The starting design was a 70-residue minibinder whose two helices lay against an iron ABC transporter ATP-binding protein from Labedella. All structures and effects on binding described here came from computer modeling, not from measurement.

Target sequence: MRLRSPRVEVRITAAAAMLAGGALLLSACTPEPGPTPSGGASPSPSSSGPGAESPDPTATLPEQPDLGEAAPECTDVLSADDVYAYNPNYSAVAAPTPAAGSALAEAADLGGRLCRWSNDTNSAPVDIAVTIPGSENLDRVEEDASSSTPAPGLGGDAAFFDVVDGAGVAQVFAGDHWIVVSSPFFGEATDAGEIVAPILANLDL

Starting design: NELAEVQAQFDEIKQEVFDIRNEIVELEKAGLFASDEQADEYEAQAKQLTQRMHELELRLLELAEQKRQQ

Co-folded model of the target and the binder:
């Protein structure tokens, strides 16, 4: 079972010697004596009082927030063979630094995996982000994406396409995944399908 | 319609790029087992095809822009 991310959390070192029991606790320097409800409390009748609201918040405890999961590695998103089938004139390069305010930037902020393939002739990229951001964030980014043109032919549970700064940008929502693909080679939504389809297949979505 | 025509050109050129790349791969494979003279001829053919492919890639960007403007 590999639940641990290989984040190499150097934090390990800290394991050392947490003996700092130097808790000269003075914090509790004065354990509060008993309760002093007196104050006009109104513990009246129900001492009860609003016992009904007793803070037994168990049932209303916040559900565990869904914080998402680690995004897949770029080679799990698209292989070199997948990109070759799209256009044989591409090479993998370093991940992009996305433009502020872009969907790619939001994906990066939510912990998504950013990948770039560069056209060998003219350096025009195919940029990809795959993010598993957790249900609340997923709902939010899907709502934001829905202001773009629906592109259901791309697959997934919902898909959208927009033109931003000379590039076509497709956003595909499938299960708990948010997939963004962007390229100046995408003139309309169907152009992104040759990249989106293998991504969905590779991720079993 | 005008978008459909641009899209058809785009698709044709994408196919031609793919065909050219496959031909370049075949020339490179053939060159591995060729005499020096024949390998030089294959290399020259591959360079011409590469130049043609580069021209087509620029055309694809132009067509993609035309589709976005439609």

On the binder's first helix, F10 touched target D191, K14 formed a salt bridge with target E194, and F18 and R21 rested near target Y84 and P88. On the second, H54 hydrogen-bonded to target T121, and E57 to target N87, N89 and N119. Binder L60, L61 and A64 gathered around target F185, K67 paired with target D191, and R68 hydrogen-bonded to the backbone of target G166, P184 and F186.

The Q7R and R21H substitutions together were predicted to enhance affinity. Binder Q7 had only grazed target E188 and D191, whereas arginine formed salt bridges with target D191 and E194. H21 gave up most of the packing of R21, and the binder shifted. Positive charge beside an acidic patch plausibly outweighed that loss. Both changes were carried forward.

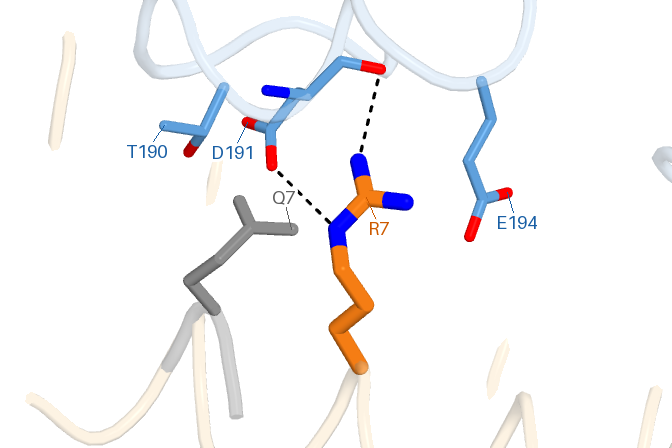
Q7R beside target T190, D191 and E194, with the old side chain in gray, the new one in orange and target residues in blue. Each close-up shows one of several predicted models, with close polar atoms joined by dashes; the text counts only contacts that most of the models share.

The modeled complex suggested that R7H with R68I, versus the best design so far, loosened binding. Histidine at binder position 7 touched target E188 but lost the salt bridges. I68 still lay against target V163 and G187, but its hydrocarbon side chain could not replace arginine's hydrogen bonds to the target backbone. Either loss could account for the decline, and the variant was dropped.

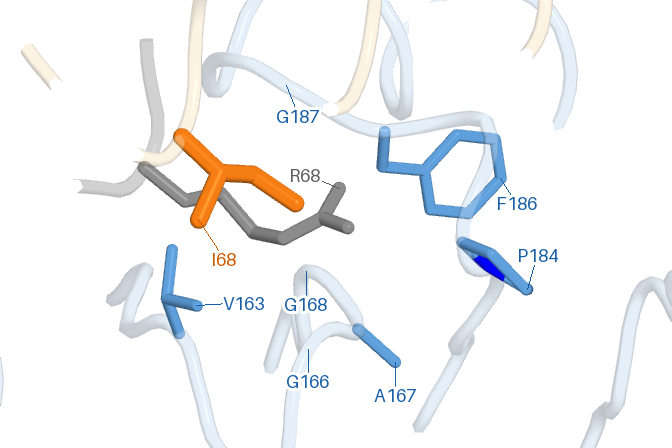
R68I among target V163, G166, P184, F186 and G187.

The variant with I24F and E57F was predicted to bind far worse, and could not be placed reliably on the target. Binder I24 had been marginal to the interface, but E57 had hydrogen-bonded to target N89 and N119. A bulky ring lacking polar groups probably suited those amides poorly.

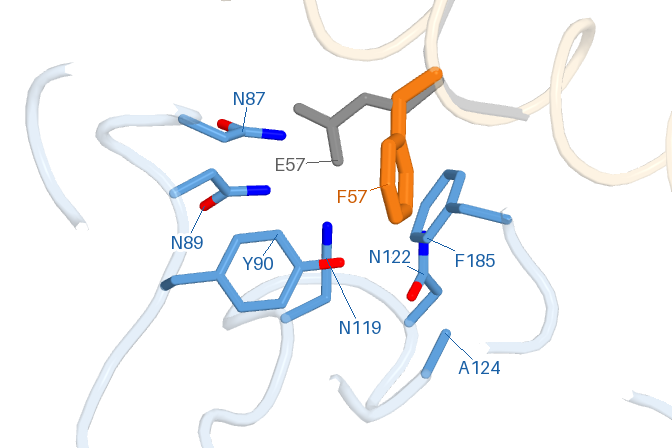
E57F, overlaid on the earlier pose, near target N87, N89 and N119.

The F10Y and L60F substitutions were computed to reduce affinity sharply, leaving no dependable binding mode. Binder F10 had been in only faint contact with target Y86 and N87, while L60 had leaned on target F185. The larger ring at position 60 may have crowded that contact, although the tyrosine's added hydroxyl could also have contributed.

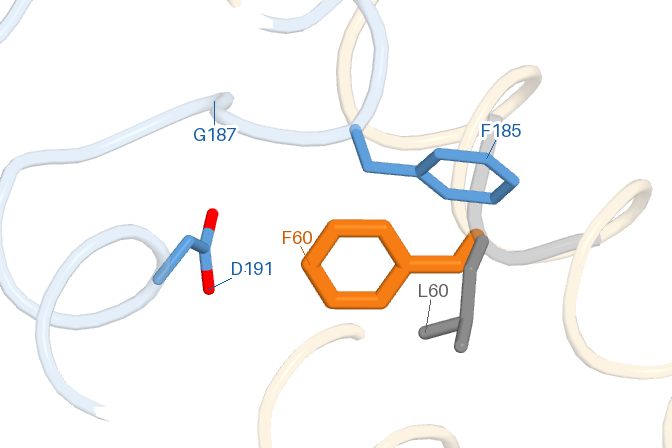
L60F, overlaid on the earlier pose, near target F185, G187 and D191.

Modeling suggested that E57K with L61I greatly loosened binding, and the binder's placement became uncertain. Lysine replaced the hydrogen-bond acceptor facing target N89 and N119 with a donor of opposite charge. Isoleucine moved a branch closer to the binder's backbone, possibly spoiling the fit that L61 had made with target A124, P184 and F185.

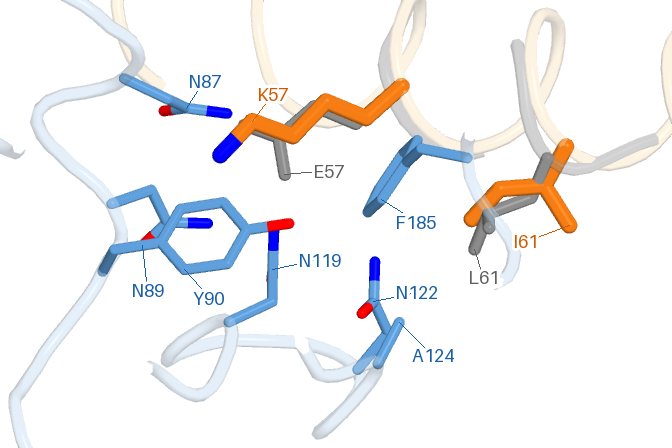
E57K and L61I, overlaid on the earlier pose, near target N89, N119, A124 and F185.

The variant with F18G and D36G was expected to bind about as well as the best design so far. The binder's glycines gave up packing against target Y84, A85 and P88 and a salt bridge to target R4. As the binder shifted, its H21 settled against target Y84 and P88 and its F10 against target D191, perhaps compensating. Neither original side chain seemed essential, but the changes were not kept.

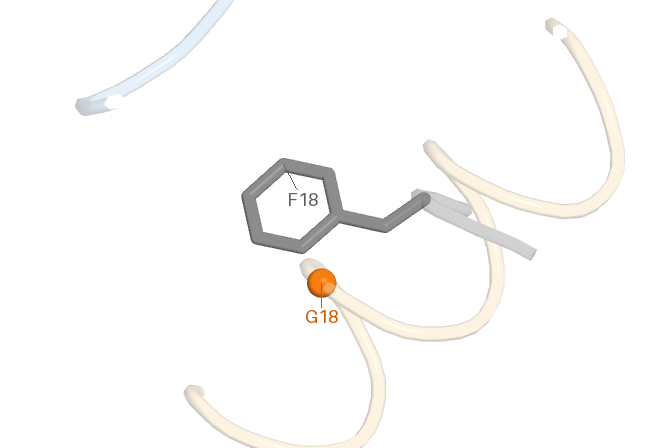
F18G, with no target residue close enough to be drawn.

The A39R and K67R substitutions were predicted to enhance affinity. Binder position 39 only brushed the target's N-terminus before and after. K67 had paired with target E188, and R67 engaged target D191 as well, as its broad guanidinium group allows. This seemed the likelier source of the gain, though a shift also brought binder V17 onto target P88 and left binder R7 paired with target E188. This variant became the best design so far.

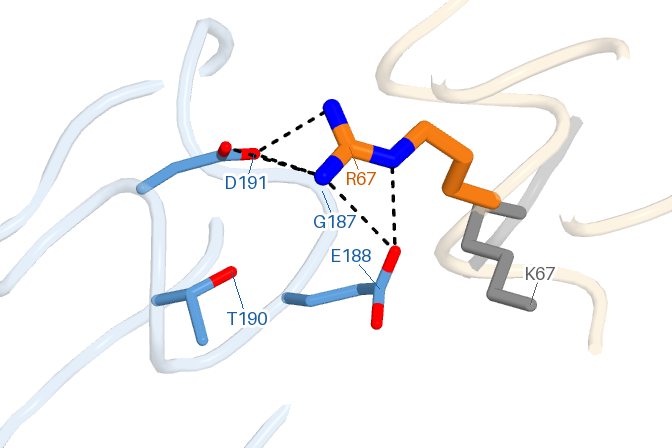
K67R beside target G187, E188, T190 and D191.

In the model, R7E with E57L loosened binding severely, and no credible complex emerged. Binder position 7 now carried the same charge as its former partner, target E188. Leucine at binder position 57 could not sustain the hydrogen bonds to target N87, N89 and N119. Each change offered a plausible explanation.

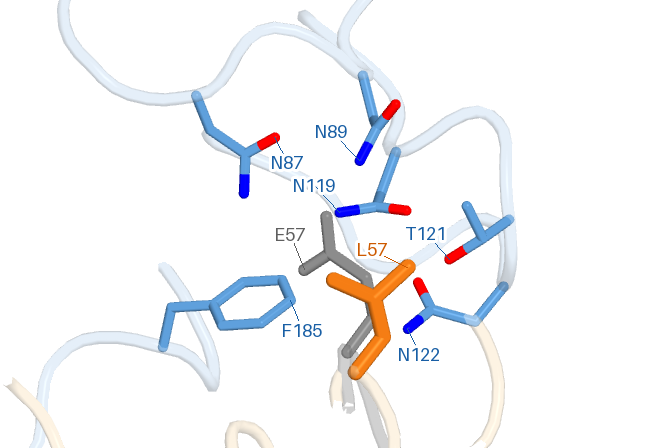
E57L, overlaid on the earlier pose, near target N87, N89, N119 and T121.

The variant with H54T and R68Q was predicted to bind far worse, with no well-defined position on the target. Binder H54 had rested on target T121, and R68 had reached the backbone of target G166, P184 and F186. Glutamine can donate hydrogen bonds, but it is shorter and uncharged, and may have been unable to span that site.

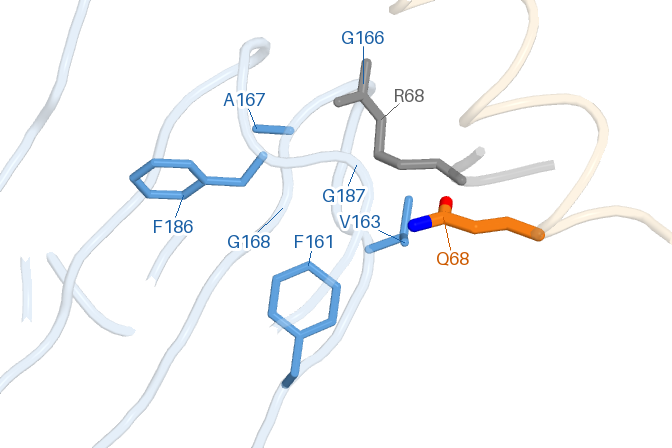
R68Q, overlaid on the earlier pose, near target V163, G166, F186 and G187.

The E57R and R68K substitutions were computed to reduce affinity greatly, again without a trustworthy placement. Arginine at binder position 57 offered donors where glutamate had offered acceptors to the target's asparagines. Lysine at binder position 68 preserved the charge but lacked the flat guanidinium group that can bridge backbone carbonyls. Their separate costs could not be distinguished.

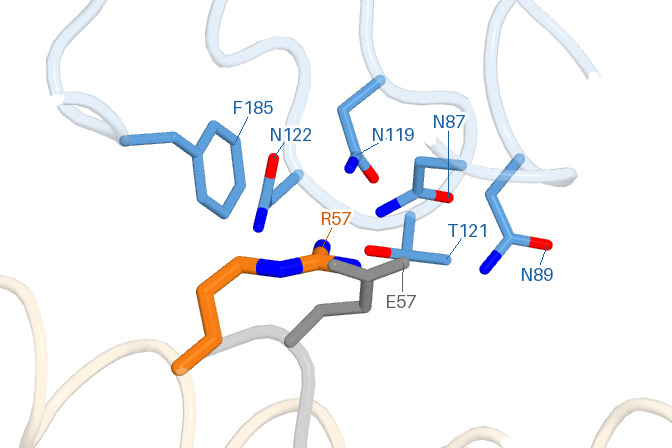
E57R, overlaid on the earlier pose, near target N87, N89 and N119.

The modeled complex suggested that V17P with R68Y loosened binding by a large margin. Binder position 17 lost its contact with target P88, and proline tends to distort a helix. Y68 still hydrogen-bonded to the target backbone, at G168, P184 and F186, but the binder shifted and its F18 left target A85 and Y86. The proline may therefore have mattered as much as the loss of arginine.

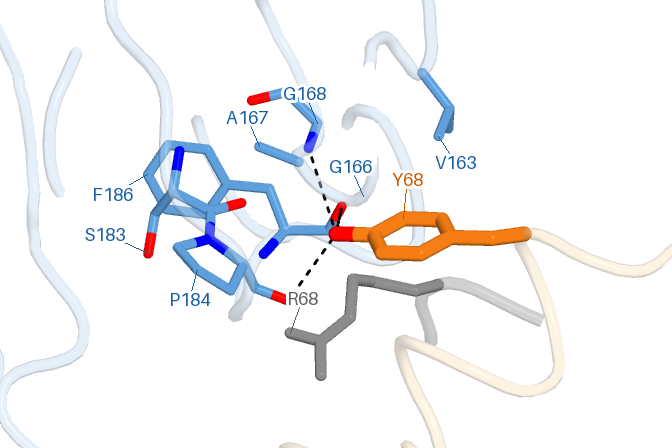
R68Y among target V163, G166, G168, P184 and F186.

The variant with R7V and E65D was expected to bind much worse. Valine at binder position 7 scarcely reached target E188 and could form no salt bridge, while D65 lost a slight contact with target G166. Binder V17 also slipped off target P88. The missing charge pair was a likely cause, and both new residues are also poorer helix formers.

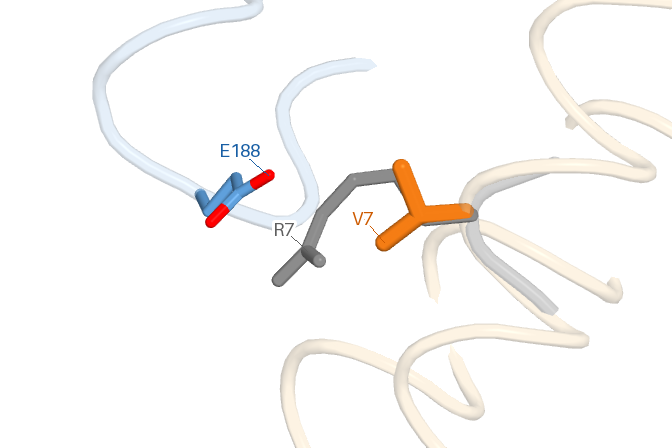
R7V beside target E188.

The T50K and H54K substitutions were predicted to enhance affinity. Binder position 50 made no lasting contact before or after, and K54 touched target T121 less than histidine had, so the local contacts did not explain the gain. Elsewhere, binder R7 acquired a hydrogen bond to target T190 and a salt bridge to target D191. Added positive charge may also have suited this acidic target. Both lysines were carried forward.

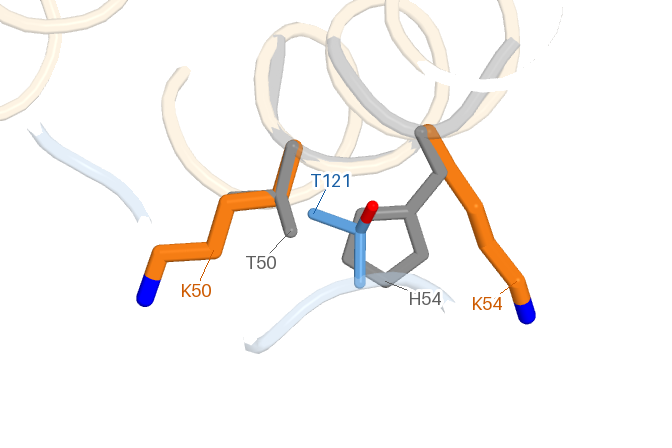
H54K and T50K, shown with target T121.

Modeling suggested that K14L with K54R, versus the best design so far, greatly loosened binding. Binder L14 lost the salt bridge to target E194 and only skimmed target Y86 and N87. R54 kept its charge and made fuller contact with target T121, which pointed to the lost salt bridge as the more probable cause.

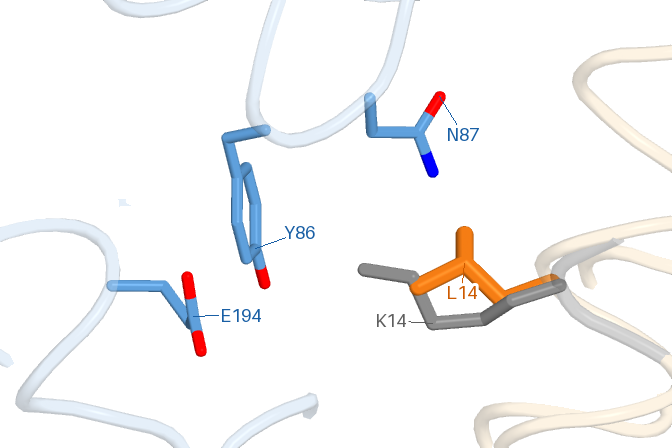
K14L near target Y86, N87 and E194.

The variant with R7E and L60M was predicted to bind far worse. Binder M60 lay against target F185 as leucine had. E7, however, lost arginine's bonds to target E188, T190 and D191 and placed negative charge beside the carboxylates. Repulsion was the most natural reading.

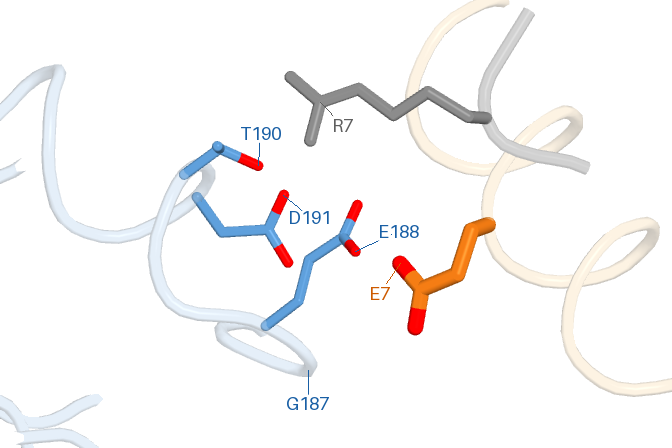
R7E beside target G187, E188, T190 and D191.

The L49F and L61M substitutions were computed to be about neutral for affinity. Binder position 49 stayed clear of the target, and M61 retained target A124 and F185 while losing P184. Binder R7 released target T190 and D191 as binder F10 gained contact with the latter. A flexible hydrophobic side chain thus appeared tolerable at position 61, but the changes were not adopted.

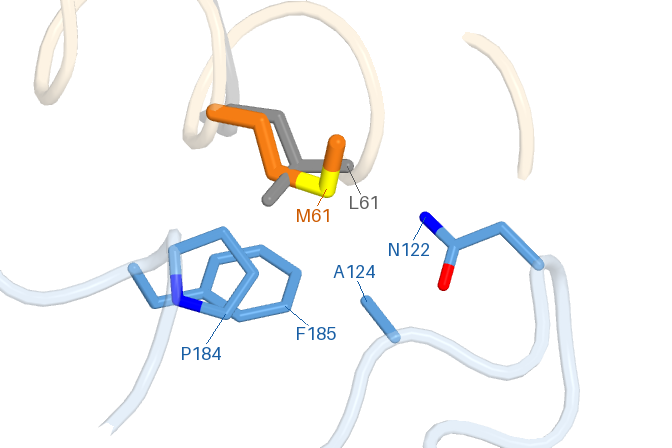
L61M near target N122, A124, P184 and F185.

The best design overall carried Q7R, R21H, A39R, T50K, H54K and K67R. It was predicted to bind far better than the starting design, with a confidently modeled interface.

Final design: NELAEVRAQFDEIKQEVFDIHNEIVELEKAGLFASDEQRDEYEAQAKQLKQRMKELELRLLELAEQRRQQ

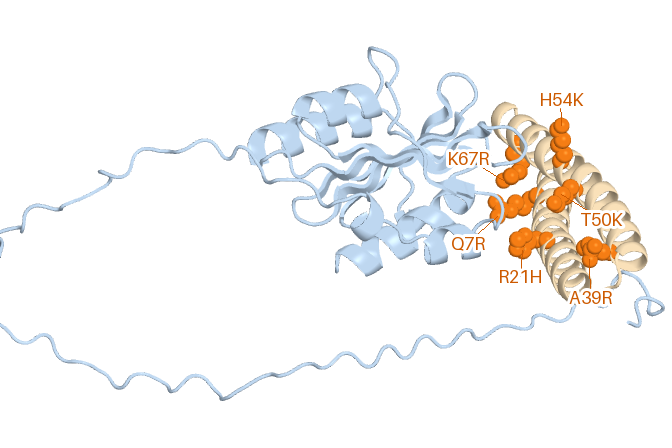
The final complex, with the target in pale blue, the binder in pale orange and side chains that differ from the start as orange spheres.

Because changes came in pairs, the preferences at single positions remained inferences. The predictions favored positive side chains facing target E188, D191 and E194: arginine at binder positions 7 and 67, and lysine at 14. They also favored glutamate at binder position 57, against target N87, N89 and N119, and arginine at 68, against the backbone of target G166, P184 and F186. Every variant that replaced R7, K14, E57 or R68 fared worse.

Between these polar anchors, the models favored aliphatic side chains around target F185, with leucine at binder position 60, leucine or methionine at 61, and alanine at 64. Binder V17, F18 and H21 covered the region around target P88, though F18 appeared dispensable at an earlier stage. The predictions argued against negative charge beside the target's acidic patch and against nonpolar or positive residues facing its asparagines, and less decisively against an aromatic ring at binder position 60 or a proline within the first helix.